The starting design is a 68-residue minibinder whose two helices lie across a largely helical surface of its target, a WYL domain-containing protein from Bacteroidales. All structures and outcomes here are computed predictions, untested by experiment.

Target sequence: MKRDLFRRYVWLVDTIRHAEKIQFEEIAECWLSSALNEDNSPLALRTFHNHRHAIEQLFGIRIECDRSDHHRYYICGDPYSNSTLLKIWMLQRLGYSDLDNDLRKLGKRIYLDALPEDKFGLYDVVEAMHNNNVLNFVLRRPDENGKFSIFFAPYGIKFVNNRWYVIGTNVETGVLTELPLDLLASASITQASFSLPDDFEIKEG

Starting binder: SPLTLEEAYEILAEMLESIEQKLKEKEEENEDDDDDDDDEEEQKELFKFVKKELKKAMKFLERQMKKQ

The predicted pose of the binder on its target:
Amino acid sequence: MKRDLFRRYVWLVDTIRHAEKIQFEEIAECWLSSALNEDNSPLALRTFHNHRHAIEQLFGIRIECDRSDHHRYYICGDPYSNSTLLKIWMLQRLGYSDLDNDLRKLGKRIYLDALPEDKFGLYDVVEAMHNNNVLNFVLRRPDENGKFSIFFAPYGIKFVNNRWYVIGTNVETGVLTELPLDLLASASITQASFSLPDDFEIKEG
Amino acid sequence: SPLTLEEAYEILAEMLESIEQKLKEKEEENEDDDDDDDDEEEQKELFKFVKKELKKAMKFLERQMKKQ
Repeated sequence: MKRDLFRRYVWLVDTIRHAEKIQFEEIAECWLSSALNEDNSPLALRTFHNHRHAIEQLFGIRIECDRSDHHRYYICGDPYSNSTLLKIWMLQRLGYSDLDNDLRKLGKRIYLDALPEDKFGLYDVVEAMHNNNVLNFVLRRPDENGKFSIFFAPYGIKFVNNRWYVIGTNVETGVLTELPLDLLASASITQASFSLPDDFEIKEG
Repeated sequence: SPLTLEEAYEILAEMLESIEQKLKEKEEENEDDDDDDDDEEEQKELFKFVKKELKKAMKFLERQMKKQ
């Protein structure tokens, strides 16, 4: 219930900041095609203002109207400043996942040098790590048209220099590897298991 | 560039202070006001939920900072 409300807040903030400036009528049209709009209900103007005011009051993200520019709405200040991105991160955390709780359970198997961003495939990796299941990764080749598949045993994850890495072994070769998540085209959890080495500790760098 | 863990902690602390001040103001308003406003009670509940989650996020960052 509360997560659904915060998911709508994330959606609204993302819709506005990606458009830079956007009219309410355009926001309402985008809402009709949104995956969050399961019952195909229109977005009422009153609801939009209630969300806008709540987002400001709870997170300090100001959504204002430029009356001189067709009553388009925009996020005040720089929507990509570090302060605003952190506020959006907190909002996303409320709507989609309790990432810190999942990462806390992993303990010594994680390393962060900065506040992490969400990333495609991250939750599949974290879930596989909780259960010590092998992942099936489909990776992009550097030449942009090639893809290949590996089975990967995820020992740990780290966020370093604004990138996610999964540390583990290619099951077929046994080679310990640090894979950037940027390379993932897809990830799926298999039913195969692996054993985490007792002395595994994730290292900085 | 991404925020350092210390910078993120400070910003979350500022958000927490703001939430706590607004909750204090809402408690003072209810004390003096004889109207029962369902929207105001619902909004108060959201503030309490965000306050709780802010504290969790700050504890997470503290744990990560200790690892470094």

The binder's first helix rests Ile11, Met15 and Ile19 on a stretch including target Leu86, Phe59 and Leu58. Its second helix runs from target Phe6 past Trp89 to Leu112, and its opening loop makes a backbone hydrogen bond with target Leu115. Each candidate makes replacements in the parent sequence, meaning the best binder so far.

## Candidate 1: positions 60 and 64

What happens with lysine in place of Phe60 and tryptophan in place of Gln64?

Predicted affinity decreases, so the parent sequence stays. Phe60 touches target Leu103 and Leu112, whereas lysine keeps only Leu103. Tryptophan meets target Leu112, which glutamine only grazes, but binder Ala57 loses target Trp89. The lost nonpolar packing may outweigh the gain.

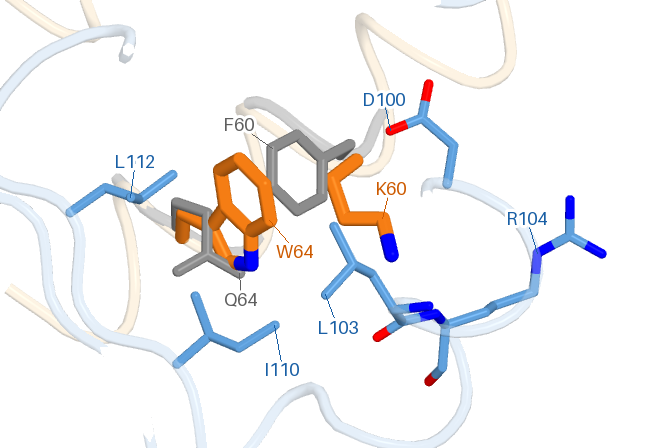
Lysine in place of Phe60 and tryptophan in place of Gln64 near target Leu103 and Leu112, with old side chains gray, new ones orange and target residues blue. These views use one predicted model apiece and draw its polar contacts as dashes; some don't hold up in repeat predictions, and the text doesn't count them.

## Candidate 2: position 19

How does tryptophan in place of Ile19 fare?

Predicted affinity decreases sharply. Ile19 rests against target Leu58, while the candidate has no reliably predicted placement. The double ring may be too bulky here.

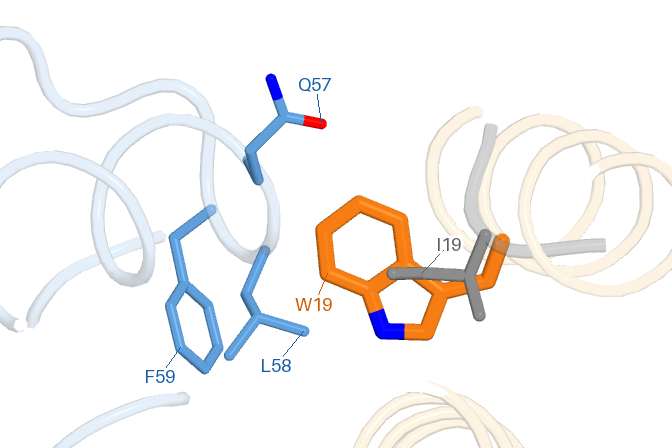
Tryptophan in place of Ile19, beside target Gln57, Leu58 and Phe59.

## Candidate 3: positions 22 and 54

What follows from tryptophan in place of Lys22 and methionine in place of Leu54?

A large decrease in predicted affinity follows, and the binding arrangement becomes uncertain. In the parent sequence, Lys22 hydrogen-bonds to target Gln57 and Leu54 touches target Met90. Disturbing either could be responsible.

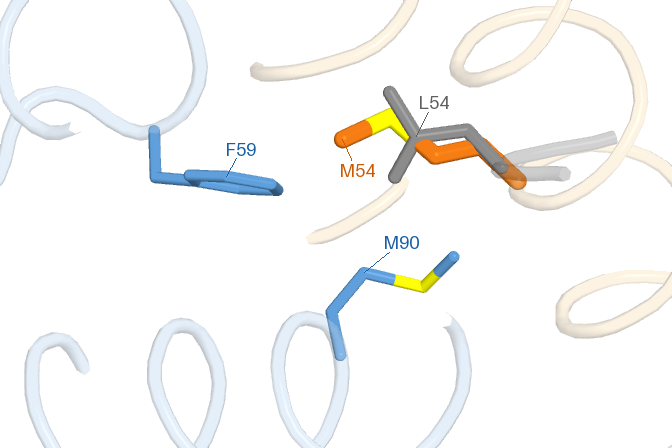
Methionine in place of Leu54, near target Phe59 and Met90.

## Candidate 4: position 57

What does valine in place of Ala57 do?

Predicted affinity increases greatly, and this becomes the parent sequence. Alanine touches only target Trp89, while valine also reaches Met90 and Arg93. Its two extra methyl groups plausibly fill spare room. The binder shifts, giving up contacts with target Ala114 and the backbone bond to Leu115.

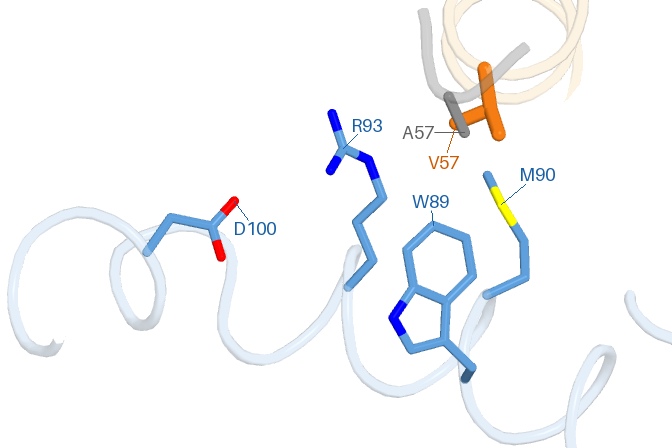
Valine in place of Ala57, among target Trp89, Met90 and Arg93.

## Candidate 5: positions 11, 15 and 54

What comes of valine in place of Ile11, tryptophan in place of Met15 and phenylalanine in place of Leu54?

Together they decrease predicted affinity steeply. The shorter Val11 keeps target Leu86 but loses Ser83 and Lys87. Trp15 adds target Met90 and a hydrogen bond to the Leu58 backbone, and Phe54 retains target Met90. However, the binder moves, parting its Ile19 from target Leu58 and its Val50 from target Phe59. The larger rings may gain contacts at their neighbors' expense.

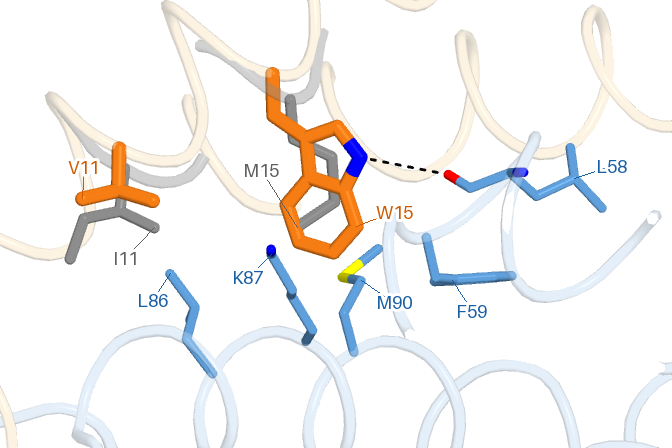
Tryptophan in place of Met15 and valine in place of Ile11, near target Phe59, Leu86 and Lys87.

## Candidate 6: position 47

What is the effect of tryptophan in place of Phe47?

Predicted affinity decreases. Both rings lie against target Gln57 and Leu58, so the contacts do not explain the difference.

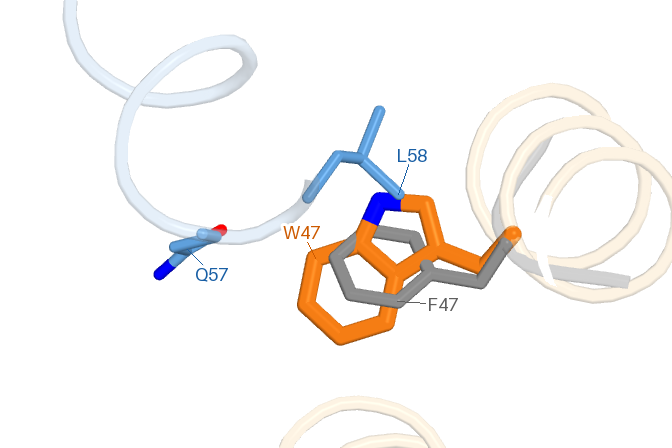
Tryptophan in place of Phe47, beside target Gln57 and Leu58.

## Candidate 7: positions 3 and 57

How does the binder respond to glutamate in place of Leu3 and tyrosine in place of Val57?

Its predicted affinity decreases greatly, and it shifts position. Leu3 touches target Asn82 and Leu86, but charged glutamate finds no lasting partner. Tyrosine keeps target Trp89 while trading Met90 and Arg93 for Asp100. Lost hydrophobic packing at either site could account for the result.

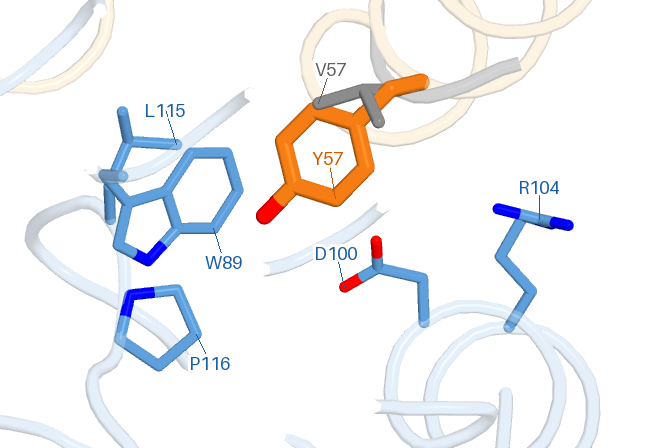
Tyrosine in place of Val57, near target Trp89 and Asp100.

## Candidate 8: positions 19, 46 and 49

What about valine in place of Ile19, phenylalanine in place of Leu46 and leucine in place of Phe49?

There is a large decrease in predicted affinity, with no dependable model of the complex. The original side chains together cover target Lys2, Leu5, Phe6 and Leu58. All the replacements remain hydrophobic, which suggests that shape matters too.

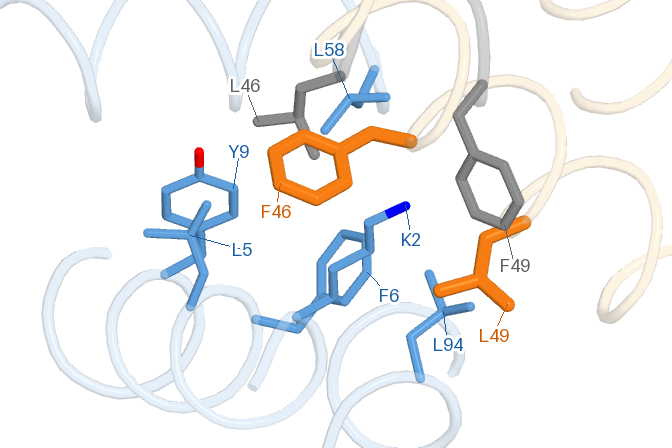
Phenylalanine in place of Leu46 and leucine in place of Phe49, near target Lys2, Leu5, Phe6 and Leu58.

## Candidate 9: positions 15 and 57

Where do phenylalanine in place of Met15 and alanine in place of Val57 lead?

Predicted affinity decreases sharply, and the binder's placement is unresolved. Alanine undoes the earlier gain beside target Trp89. The candidate differs from the starting design only at position 15, hinting that a rigid ring also fits target Phe59 and Lys87 less well than flexible methionine.

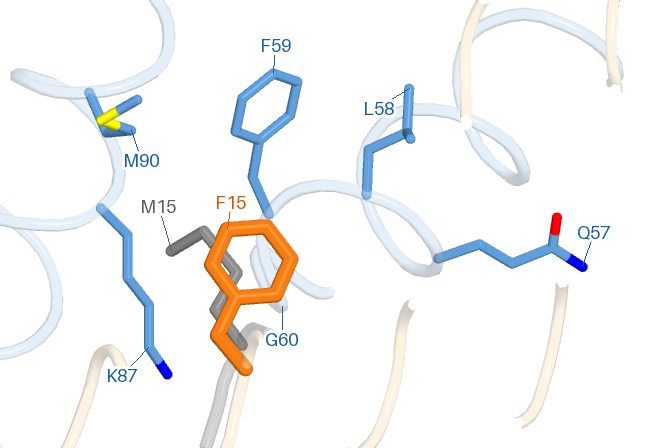
Phenylalanine in place of Met15, among target Phe59, Lys87 and Met90.

## Candidate 10: position 54

What results from asparagine in place of Leu54?

Predicted affinity is essentially unchanged, and the parent sequence is kept. Leucine sits against target Met90, which asparagine only brushes as the binder shifts. That contact appears to contribute little.

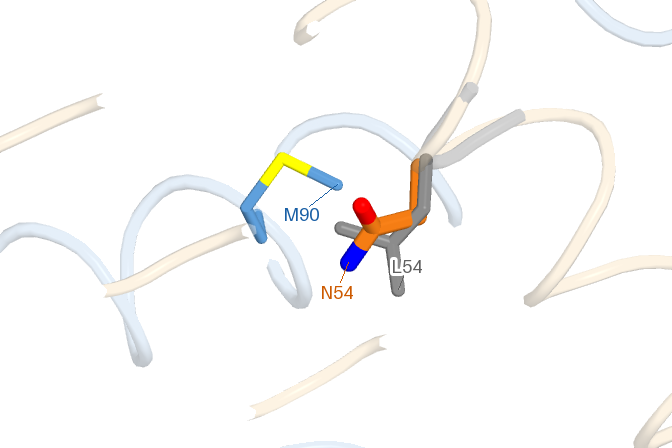
Asparagine in place of Leu54, beside target Met90.

## Candidate 11: positions 15 and 43

How do valine in place of Met15 and threonine in place of Gln43 perform?

The pair greatly decreases predicted affinity and leaves the docking uncertain. Met15 reaches target Phe59 and Lys87, whereas Gln43 hardly meets target Gln57. Valine may be too short, though its effect is not isolated.

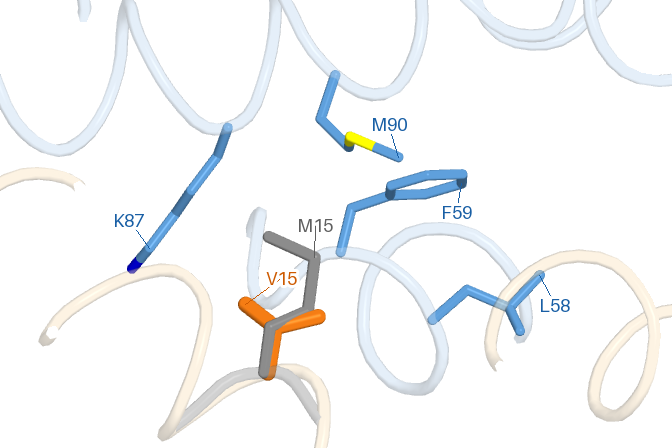
Valine in place of Met15, near target Phe59 and Lys87.

## Candidate 12: positions 11, 15 and 19

What happens with valine in place of Ile11, valine in place of Met15 and threonine in place of Ile19?

Predicted affinity decreases steeply, and no trustworthy arrangement emerges. The original residues span target Leu58, Phe59, Ser83, Leu86 and Lys87. Shortening all three probably strips away much of the first helix's hydrophobic face.

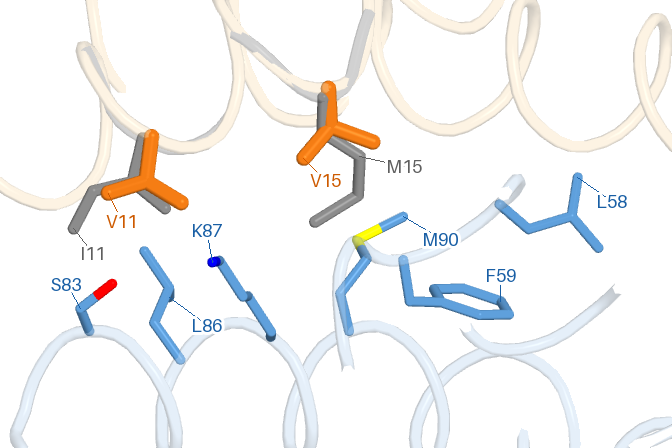
Valine in place of both Ile11 and Met15, near target Phe59, Ser83, Leu86 and Lys87.

## Candidate 13: position 2

What does tyrosine in place of Pro2 do?

Predicted affinity holds about level, so proline stays. Proline skims target Asn82, while tyrosine leans on target Asn162. The repositioned binder gains contacts with target Leu86, Asp113 and Ala114, but its Ser1 loses a hydrogen bond to target Asn82. These changes may cancel.

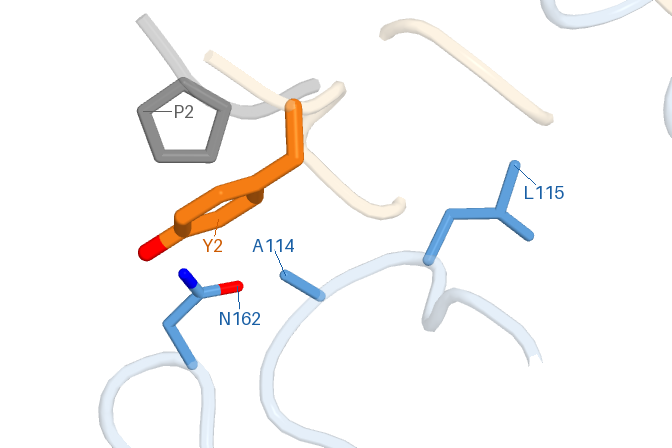
Tyrosine in place of Pro2, near target Ala114, Leu115 and Asn162.

## Candidate 14: positions 42 and 61

What comes of methionine in place of Glu42 and phenylalanine in place of Leu61?

Predicted affinity increases, and both enter the parent sequence. Neither original residue has a steady target partner, nor does Met42, but Phe61 reaches target Trp89 and Leu115. The binder shifts, and its Leu3 regains the backbone bond to target Leu115. Aromatic packing is a plausible cause, although neither replacement is tested alone.

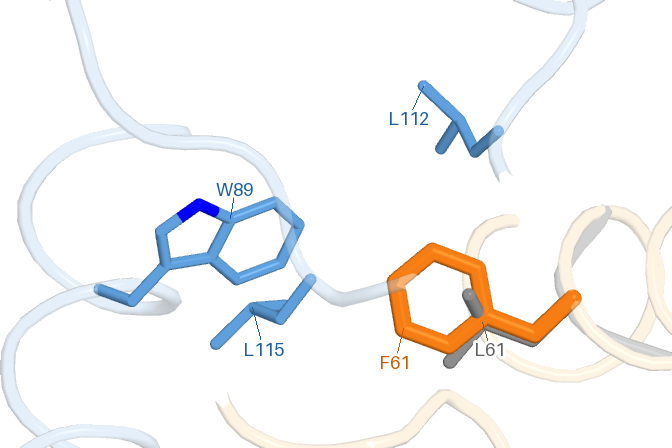
Phenylalanine in place of Leu61, among target Trp89, Leu112 and Leu115.

## Candidate 15: positions 43, 47 and 53

How do methionine in place of Gln43, histidine in place of Phe47 and lysine in place of Glu53 fare?

They increase predicted affinity and are carried forward. Met43 engages target Ala54 and Gln57, where glutamine has no lasting contact. His47 keeps target Leu58 but releases Gln57. Lys53 retains target Leu94 and Leu99 and adds a salt bridge to target Asp100, which glutamate would tend to repel. Elsewhere, binder Asp39 pairs with target Arg46, and binder Leu46 loses target Phe6. Charge matching and new packing may both contribute.

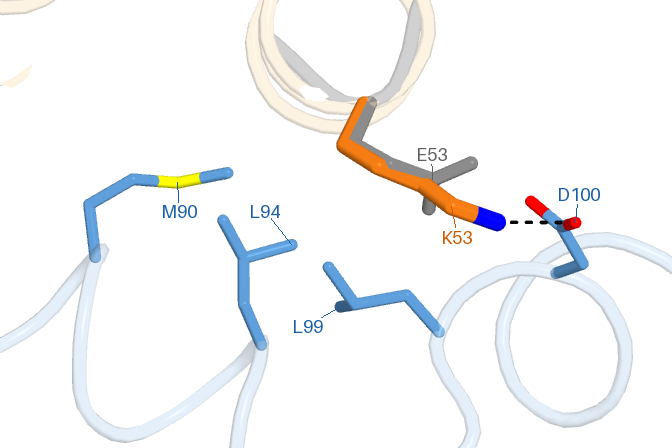
Lysine in place of Glu53, near target Leu94, Leu99 and Asp100.

## What the predictions favor

Candidate 15 is the best design overall, with predicted affinity far above the starting design's. It carries Met42, Met43, His47, Lys53, Val57 and Phe61.

Final binder: SPLTLEEAYEILAEMLESIEQKLKEKEEENEDDDDDDDDEEMMKELHKFVKKKLKKVMKFFERQMKKQ

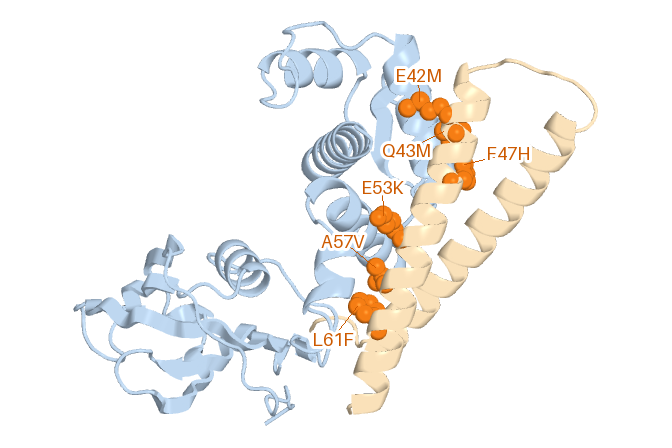
The whole final complex, with the target pale blue, the binder pale orange and side chains that differ from the start as orange spheres.

The predictions favor a closely fitted hydrophobic face with polar partners alongside. The clearest preference is for compact, branched valine at binder position 57, against target Trp89 and Met90. Grouped replacements also support an aromatic ring at 61 near target Trp89 and Leu115, methionine at 43 near target Ala54, and a positive charge at 53 facing target Asp100.

They also favor keeping binder Ile11, Met15 and Ile19 and, on evidence from combinations only, Leu3, Lys22, Leu46, Phe49 and Phe60. Binder positions 2 and 54 appear more tolerant. The changes to avoid, by these predictions, are tryptophan at 19 or 47 and combinations that shorten the first helix's hydrophobic side chains or put large rings at 15 or 57.